# Shaping a nanobody interface against a Holliday junction resolvase

The target is a Holliday junction resolvase from Bacillota, or possibly one domain of it. Enzymes of this kind cut the four-way DNA junctions formed during recombination.

Target sequence: MIEFTVLGEPVAQGRPKFSTVGGFPRAYDPAKSRDYKDYVRLAAREFAPAALLEGALGIAVIAYRSTPKSFSKKRAEAAERGEILPISKPDADNYLKGVKDALKGIIWKDDSQVVDAFVKKRYSSKPRIEIKIKELQ

The binder is a nanobody of 117 residues, numbered sequentially along the chain rather than by an antibody scheme.

Starting design: EVQLVESGGGLVQTGGSLRLSCTASGSISNFNLMGWYRQVPGTQYELVAGIVDGRRPYYEDSVKGRFTISRDNAKNTLYLQMNSLKPEDTGMYYCAGFSVRRGRKSWGQGTQVTVSS

The predicted pose of the binder on its target:
Amino acid sequence: MIEFTVLGEPVAQGRPKFSTVGGFPRAYDPAKSRDYKDYVRLAAREFAPAALLEGALGIAVIAYRSTPKSFSKKRAEAAERGEILPISKPDADNYLKGVKDALKGIIWKDDSQVVDAFVKKRYSSKPRIEIKIKELQ
Amino acid sequence: EVQLVESGGGLVQTGGSLRLSCTASGSISNFNLMGWYRQVPGTQYELVAGIVDGRRPYYEDSVKGRFTISRDNAKNTLYLQMNSLKPEDTGMYYCAGFSVRRGRKSWGQGTQVTVSS
């Protein structure tokens, strides 16, 4: 089991942007998404195995978004307990996509190895992403 | 907003040493990541060494054991001690800081390191 936390406001995978280089279109990540994924990669390296995992994997990701400042104290406390859930963008699967993109080549060889994937989107006064990776048989 | 200024680059012989400094215009304690990147002309930037959330430093395999990254929060300065330098260490070295709150890296202008054979 590999388990770690990335501190700070989670950043979901952004929509790819396109530009023309050498006369051909190419996709690239927006700066915010790119720089956040670089931070996730660095945070993950401390927990990376000596060799990339090659077997079937399960991953669980919990994205804790900052509780909105506009919430009353009562509402913020309820959000912390998970009684009020984030239903605004970004979508939960975009947090998962960003984490998977960041961990490829750090923890595992290829995203196809991830056969079980679980993602939650939550509020917290302590914004972060919690990541768990389990080797499956 | 936060400005980063590198210094300490130069020309050095194989086996020599250099110490790079990166001084910030503001507090570096707010950076989630600080690190040194290098670019050999015609290549992409590569992370050489980094500190995440004030934790144990990360080093790229080719520099492990030769380079030491450290930070001094009181002086708002990040350091890279480079020992046993090799010609393949030649490149432009950049200090970078990333804060999740700001959402983008701040970059210095770079300092040239040239290692002669």
């Amino acid at each position: 089991m590999i388990e770690f936390t990335v501190l700070g406001e989670p950043v979901a995978q952004g929509r790819p942007k396109f530009s023309t280089v050498g006369g051909f279109p190419r996709a690239y990540d927006p700066a915010k998404s790119r720089d956040y994924k670089d931070y996730v990669r660095l945070a993950a390296r401390e927990f990376a195995p000596a060799a990339l995992l090659e077997g079937a994997l399960g991953i669980a990701v919990i994205a804790y978004r900052s509780t909105p400042k506009s919430f009353s104290k009562k509402r913020a406390e309820a959000a912390e307990r998970g009684e009020i859930l984030p239903i605004s963008k970004p979508d939960a699967d975009n947090y998962l996509k960003g984490v998977k993109d960041a961990l490829k080549g750090i923890i595992w060889k290829d995203d196809s190895q991830v056969v079980d994937a679980f993602v939650k989107k939550r509020y917290s006064s302590k914004p972060r992403i919690e990541i768990k990776i389990k080797e499956l048989q | 907003e936060v400005q980063l200024v590198e210094s300490g680059g130069g020309l050095v012989q194989t086996g020599g040493s250099l110490r790079l400094s990166c001084t910030a215009s503001g507090s570096i304690s707010n950076f989630n990541l600080m690190g040194w990147y290098r670019q050999v002309p015609g290549t992409q930037y590569e992370l050489v060494a980094g500190i995440v959330d004030g934790r144990r430093p990360y080093y790229e395999d080719s520099v492990k054991g030769r380079f030491t990254i450290s930070r001094d929060n009181a002086k708002n300065t990040l350091y890279l001690q480079m020992n046993s330098l090799k010609p393949e260490d030649t490149g432009m070295y950049y200090c970078a800081g990333f804060s999740v709150r700001r959402g983008r890296k701040s970059w210095g202008q770079g300092t040239q390191v040239t290692v002669s054979s």

The site on the target is mainly helical, running through D35, Y36, Y39, L42, A43, R45 and E46, with the strand residue L7 and the loop residues G8 and E9 alongside. Nothing here has been tested at the bench: all structures and all changes in binding are computed. Each variant is built from the best design so far and compared with it.

## The binder loops around target Y39

The first variant changes V to S at position 100, in CDR3, and predicted binding is much weaker. Binder V100 rests against target G8, E9 and Y39. Serine is smaller and polar, so it may give up useful nonpolar contact in this setting, although the variant has no reliable pose in which to check.

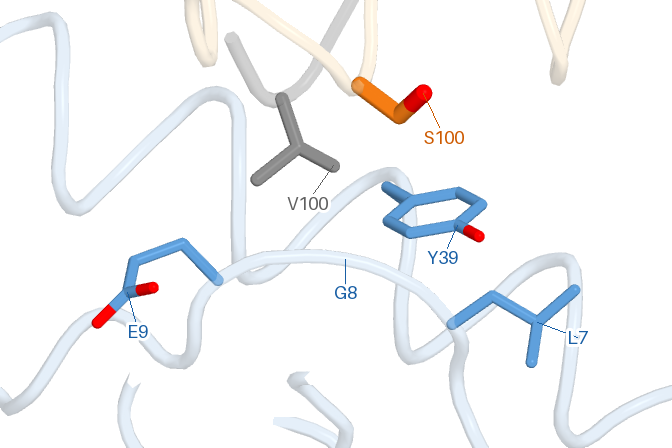
V to S at position 100, overlaid on the earlier pose near target L7, G8, E9 and Y39, with the old side chain gray, the new one orange and target residues blue. Each close-up shows one of several predicted models, with close polar atoms joined by dashes; the discussion ignores those that don't recur across predictions.

Combining V to P at position 52, D to Y at position 53 and R to N at position 104 is predicted to be very harmful. In CDR2, V52 lies against target Y39, L42 and A43, while D53 touches L7 and hydrogen-bonds to Y39. Binder R104 only grazes target A31 and D35. Proline could distort the loop and tyrosine could crowd it, but the variant's placement is uncertain and no single substitution can be blamed.

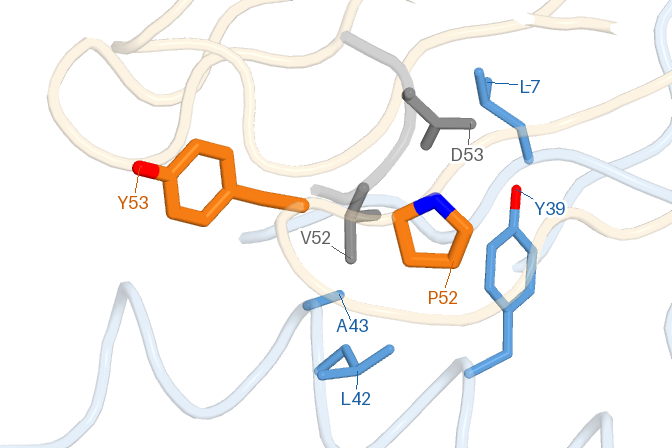
V to P at position 52 and D to Y at position 53, with target L7, Y39, L42 and A43.

With D to N at position 53 alone, predicted binding is weaker. Asparagine keeps the shape of aspartate and drops its charge, so in principle it could still touch target L7 and hydrogen-bond to Y39. No dependable pose emerges, and the old contacts do not explain the loss.

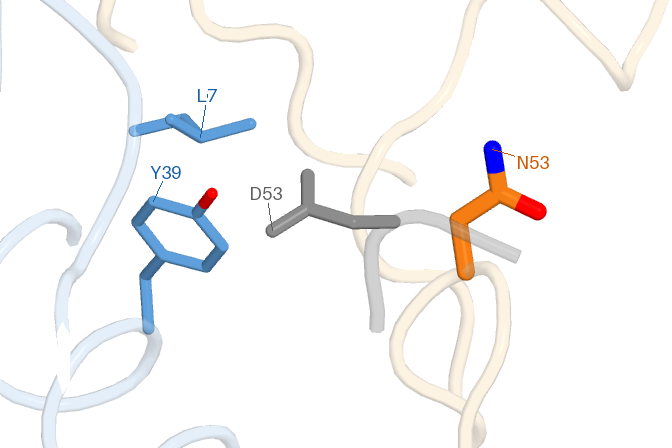
D to N at position 53, beside target L7 and Y39.

## The flanks and center of the helical face

Changing R to G at position 56, in CDR2, is predicted to be harmful. The arginine makes only glancing contact with target E46, and the variant cannot be placed with confidence. One possibility is that glycine makes the loop too flexible to hold its neighboring contacts.

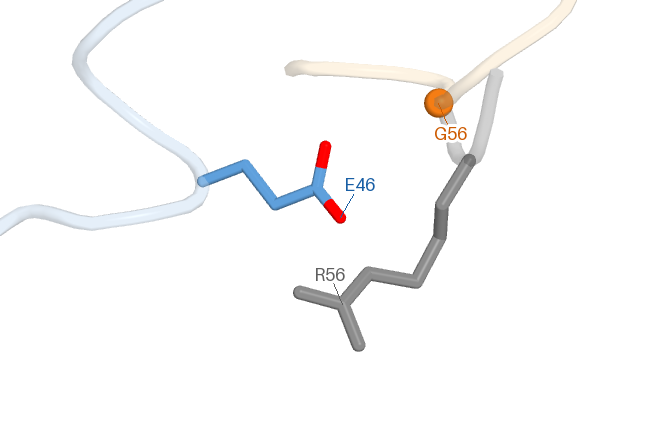
R to G at position 56, near target E46.

Predicted binding is far weaker after R to Y at position 104, in CDR3. The arginine merely brushes target A31 and D35, which hardly accounts for so large an effect. Its charge may suit the nearby aspartate, or the ring may disturb the loop, but there is no trustworthy pose to decide the matter.

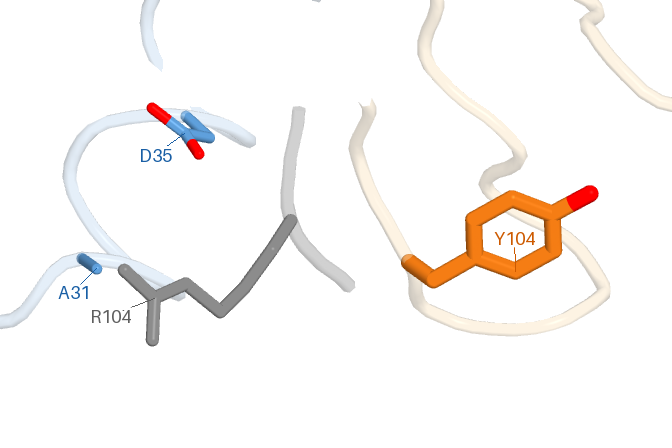
R to Y at position 104, overlaid on the earlier pose near target A31 and D35.

The substitution L to V at position 33, in CDR1, is predicted to be very harmful. Binder L33 reaches target Y39 and L42, the nonpolar middle of the helix. The variant has no settled pose, but valine is shorter and branches nearer the backbone, so it probably falls short of that surface. The starting design remains the best design so far.

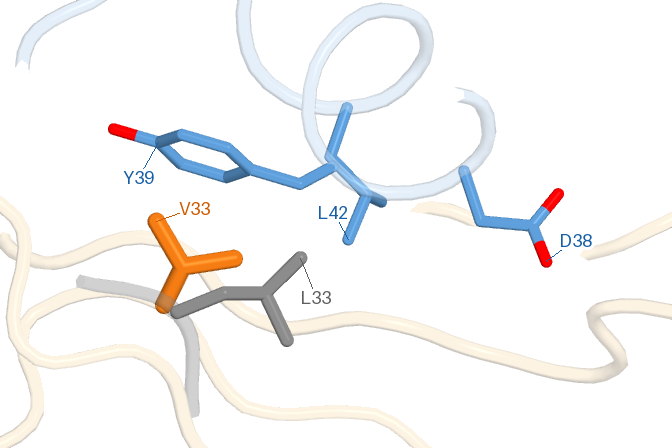
L to V at position 33, with target D38, Y39 and L42.

The next variant joins D to N at position 53, R to L at position 56 and V to S at position 100, and predicted binding is stronger. Binder N53 keeps the contact with target L7 and the hydrogen bond to Y39, and L56 grazes E46 much as arginine did. Binder S100 gives up target G8 and Y39, but hydrogen-bonds to the backbone of E9 and lies against E9 and Y36. Elsewhere, binder V52 loses its contact with target L42.

The serine's hydroxyl has a polar partner here, which may help. Yet the substitutions at 53 and 100 were each unfavorable alone, and leucine at 56 has not been tried alone, so the gain belongs to the combination. All three are carried forward in the new best design so far.

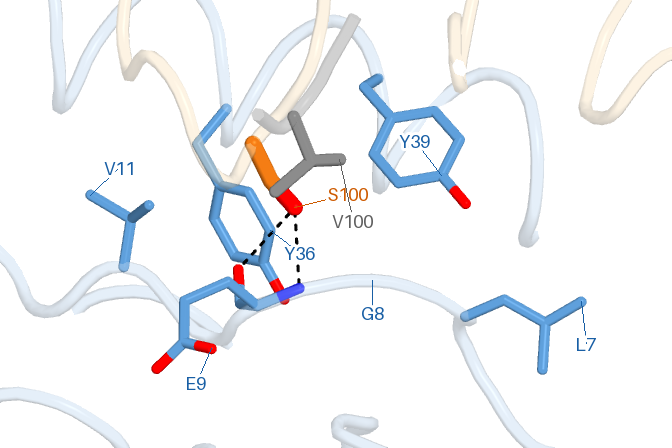
V to S at position 100, among target L7, G8, E9, V11, Y36 and Y39.

## The charged ends of the site

When R to N at position 55, Y to N at position 58 and R to L at position 104 are made together, predicted binding is much weaker. Binder R55 forms a salt bridge with target E46, Y58 covers L42 and R45, and R104 lightly touches K32 and D35. Asparagine offers neither the charge of arginine nor the broad face of tyrosine. Either loss could matter, but the variant's position on the target is unresolved.

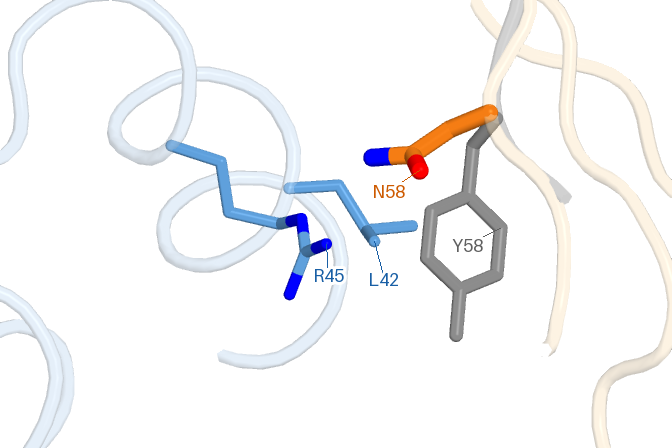
Y to N at position 58, overlaid on the earlier pose beside target L42 and R45.

A variant with R to Q at position 55, F to K at position 98 and K to R at position 105 is also predicted to bind far more weakly. Glutamine cannot keep the salt bridge to target E46. In CDR3, F98 sits against target D35, Y36 and Y39, while K105 forms salt bridges with D35 and D38 and a backbone hydrogen bond to D35. Putting a charged lysine among the tyrosine rings is a plausible cost, though no reliable pose is available and the effects cannot be separated.

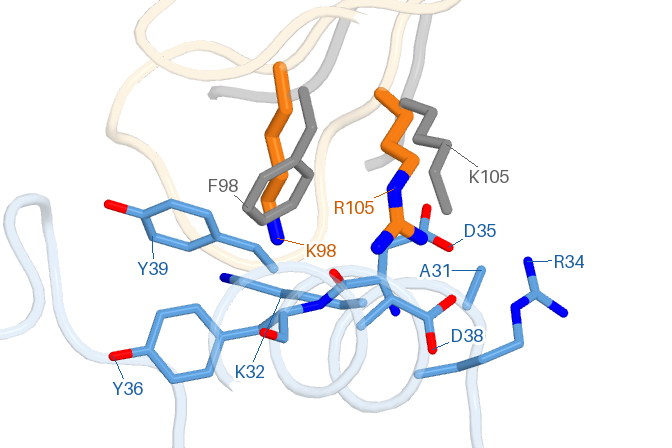
K to R at position 105 and F to K at position 98, overlaid on the earlier pose near target D35, Y36, D38 and Y39.

Making Y to A at position 58, S to G at position 100 and K to R at position 105 is predicted to be very harmful, and the binder shifts on the target. Binder A58 touches target L42 and E46 but no longer R45. G100 loses the serine's hydrogen bond and scarcely reaches target E9. R105 keeps the salt bridge to target D35, without the one to D38 or the backbone hydrogen bond.

The shift spreads further. Binder N32 moves from target Y39 to L7, binder L33 moves from L42 to Y39, and binder N53 loses its packing against Y39. A new hydrogen bond from framework Q44 to target R34 apparently does not compensate.

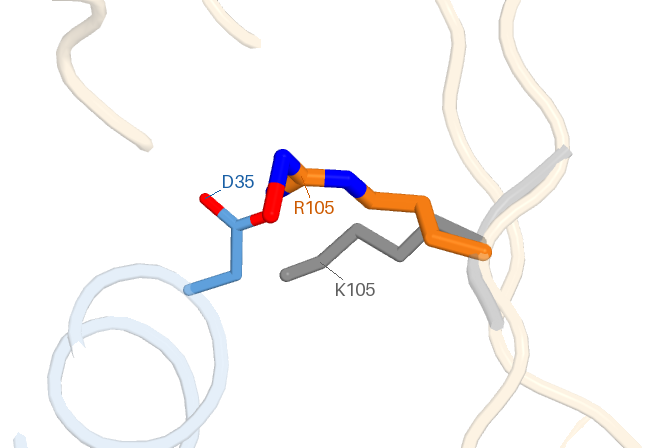
K to R at position 105 beside target D35, with the old binder overlaid on the new pose.

## From CDR1 and CDR2 to the tip of CDR3

Predicted binding is weaker with N to M at position 32, L to N at position 56 and R to E at position 101. Binder M32 keeps the contact with target Y39 and adds G8, while N56 makes no lasting contact. The glutamate removes a positive charge that lay near target K69, but finds no steady partner. Binder L33 gains target Y39 and V52 regains L42, whereas N53 loses its packing against L7 and Y39. That loss may outweigh the gains, though it cannot be traced to one substitution.

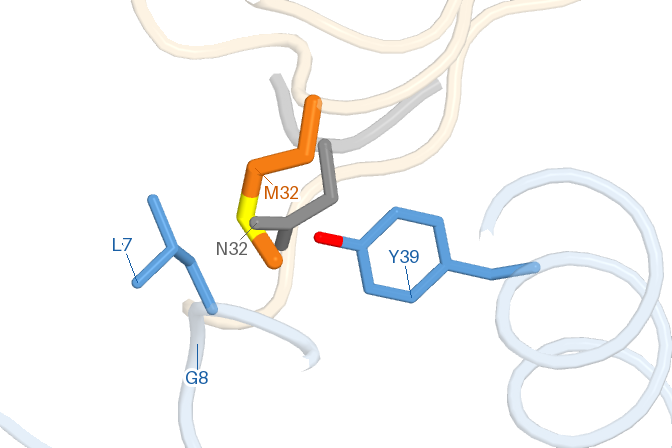
N to M at position 32, with target L7, G8 and Y39.

On its own, Y to L at position 58 is predicted to be very harmful. The tyrosine spans target L42 and R45, and with leucine the binder has no convincing placement. Together with the asparagine and alanine variants, this suggests that the position needs a broad aromatic face, which can cover both a leucine and the long side chain of an arginine.

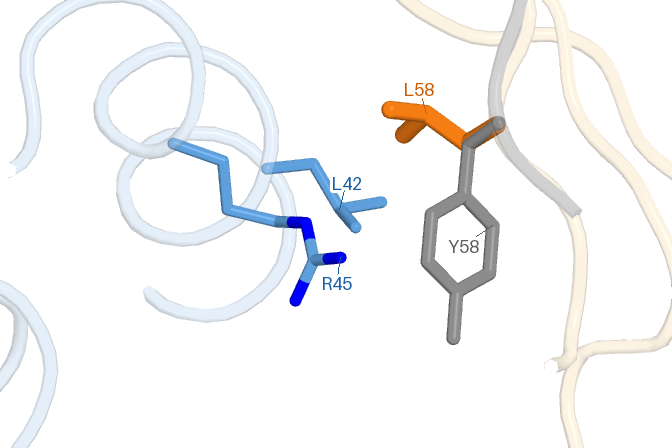
Y to L at position 58, overlaid on the earlier pose beside target L42 and R45.

With G to P at position 103, in CDR3, predicted binding is much stronger. The glycine skims target A31, K32 and D35, and the proline only skims K32, so direct contact is an unlikely cause. Nearby, however, binder S100 and R102 gain backbone hydrogen bonds to target K32. Proline restricts the backbone and probably holds the loop in a shape that presents these groups.

The gain comes even though binder K105 loses its backbone hydrogen bond to target D35 and its salt bridge to D38, and framework L47 leaves target L42. This variant becomes the best design so far.

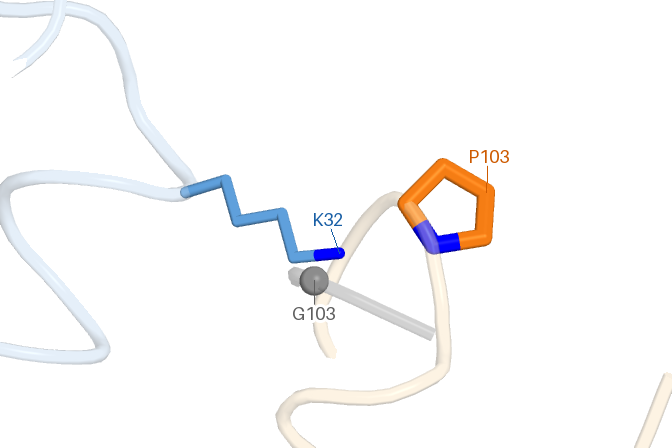
G to P at position 103, next to target K32.

Changing N to Y at position 32 makes predicted binding far weaker. Binder N32 fits against target Y39, close to the strand that carries L7. The variant yields no reliable pose, but a large ring may simply lack room there.

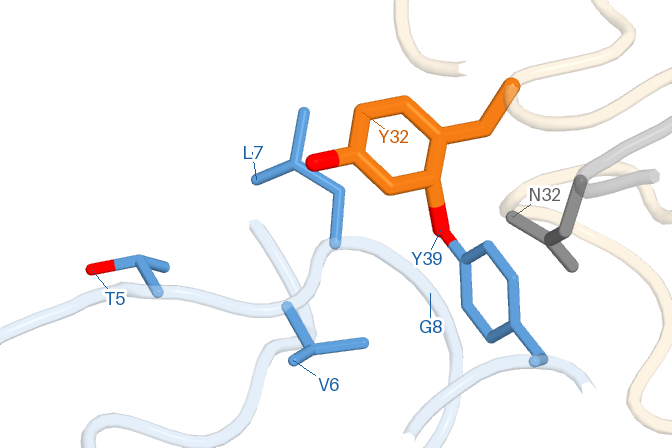
N to Y at position 32, near target T5, V6, L7, G8 and Y39.

The combination of N to K at position 32, Y to L at position 58 and R to K at position 101 is predicted to be very harmful. It replaces the binder residues touching target Y39, L42 and R45, along with an arginine that just reaches target E9 and K32. The pose is uncertain. Since leucine at 58 was already very unfavorable alone, little can be learned about either lysine.

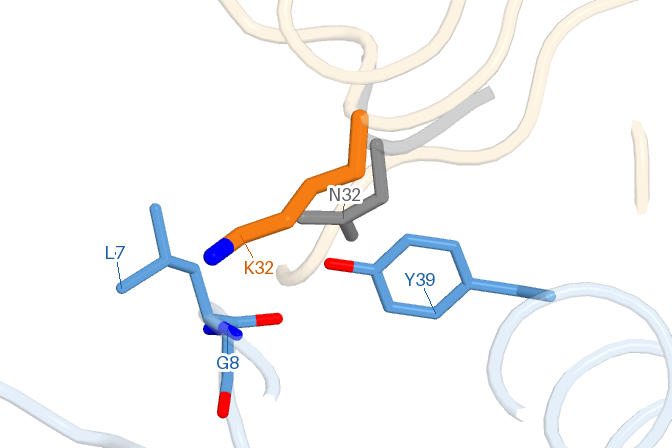
N to K at position 32, overlaid on the earlier pose near target L7, G8 and Y39.

For F to Y at position 98, S to V at position 100 and P to G at position 103 together, predicted binding is much weaker and the pose moves. Binder Y98 keeps the contacts with target D35, Y36 and Y39. V100 returns to target G8 and Y39, G103 still grazes K32, and the hydrogen bonds from binder positions 100 and 102 disappear. Binder N53 also loses its packing against target L7 and Y39.

Binder R104 gains a salt bridge to target D29, K105 recovers its backbone hydrogen bond to D35, and L33 touches Y39, but these seem not to make up the difference. Losing the proline could explain much of the decline, so the effect of tyrosine at 98 stays open.

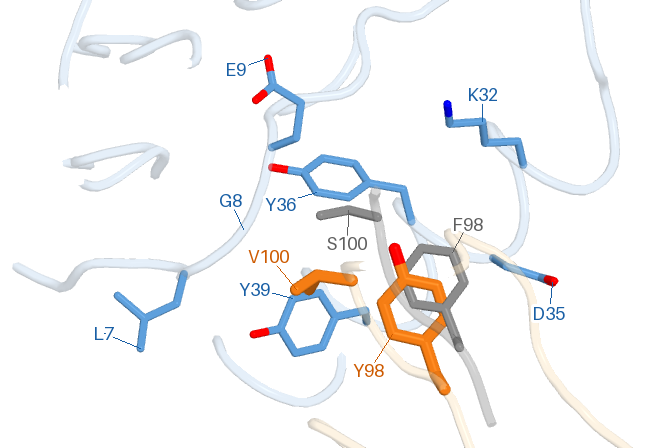
S to V at position 100 and F to Y at position 98, with target G8, E9, K32, D35, Y36 and Y39.

Introducing V to F at position 52, N to P at position 53 and R to E at position 101 is predicted to be very harmful. Phenylalanine may be too bulky for the valine's place against target Y39, L42 and A43, and proline cannot supply the asparagine's hydrogen bond to Y39. Glutamate also reverses a charge near target E9 and K32. With no dependable pose, these remain possibilities.

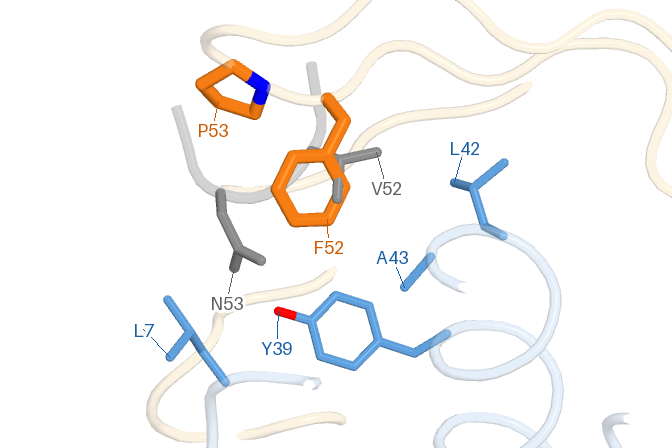
V to F at position 52 and N to P at position 53, with target L7, Y39, L42 and A43.

The substitution R to S at position 102 is predicted to be harmless, leaving binding about the same. Serine makes the same backbone hydrogen bond to target K32 as arginine, which suggests that the side chain matters little. With no clear gain, it is not carried forward.

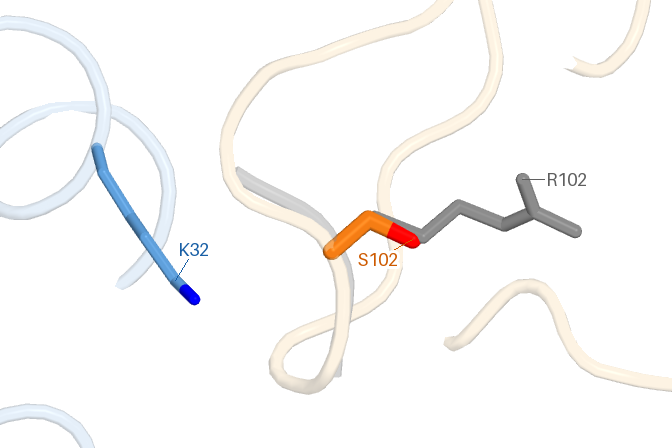
R to S at position 102, beside target K32.

## What this target wants from a binder

The best design overall carries D to N at position 53, R to L at position 56, V to S at position 100 and G to P at position 103. Its modelled interface is confident, and its predicted binding is much stronger than that of the starting design.

Final design: EVQLVESGGGLVQTGGSLRLSCTASGSISNFNLMGWYRQVPGTQYELVAGIVNGRLPYYEDSVKGRFTISRDNAKNTLYLQMNSLKPEDTGMYYCAGFSSRRPRKSWGQGTQVTVSS

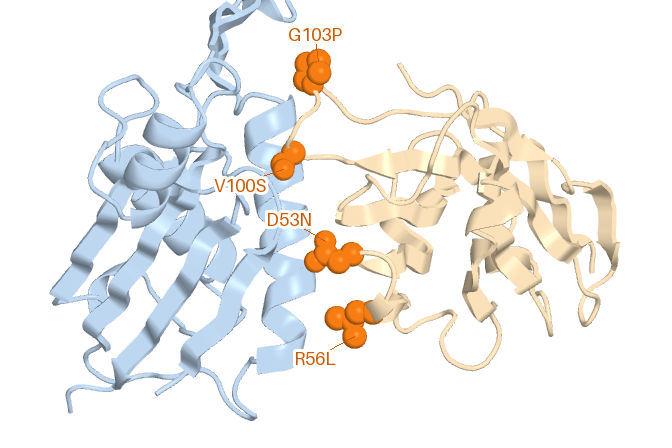
The whole final complex, with the target pale blue, the binder pale orange and the side chains that differ from the start as orange spheres.

The predictions favor a close fit around target Y39 and L42. On the binder, this means a compact residue at 32, a nonpolar side chain with the reach of leucine at 33, and an aromatic ring at 58. Binder V52, F98 and the hydrogen-bonding N53 complete this center, although the valine and phenylalanine were only ever changed alongside other residues.

At the ends of the site, the favored design pairs binder R55 with target E46 and binder K105 with target D35, though neither positive charge was tested alone. In CDR3, the predictions favor proline at 103, apparently to direct the backbone toward target K32, and tolerate either arginine or serine at 102. Serine at 100 offers a hydrogen bond to the backbone of target E9, but it is favored in company with N53 and L56 and not as a lone change.

The predictions argue against a bulky ring at 32, a shorter side chain at 33, and loss of the ring at 58. They also disfavor glycine at 56 and tyrosine at 104, so even a binder residue with only slight contact to this target should not be assumed free to change.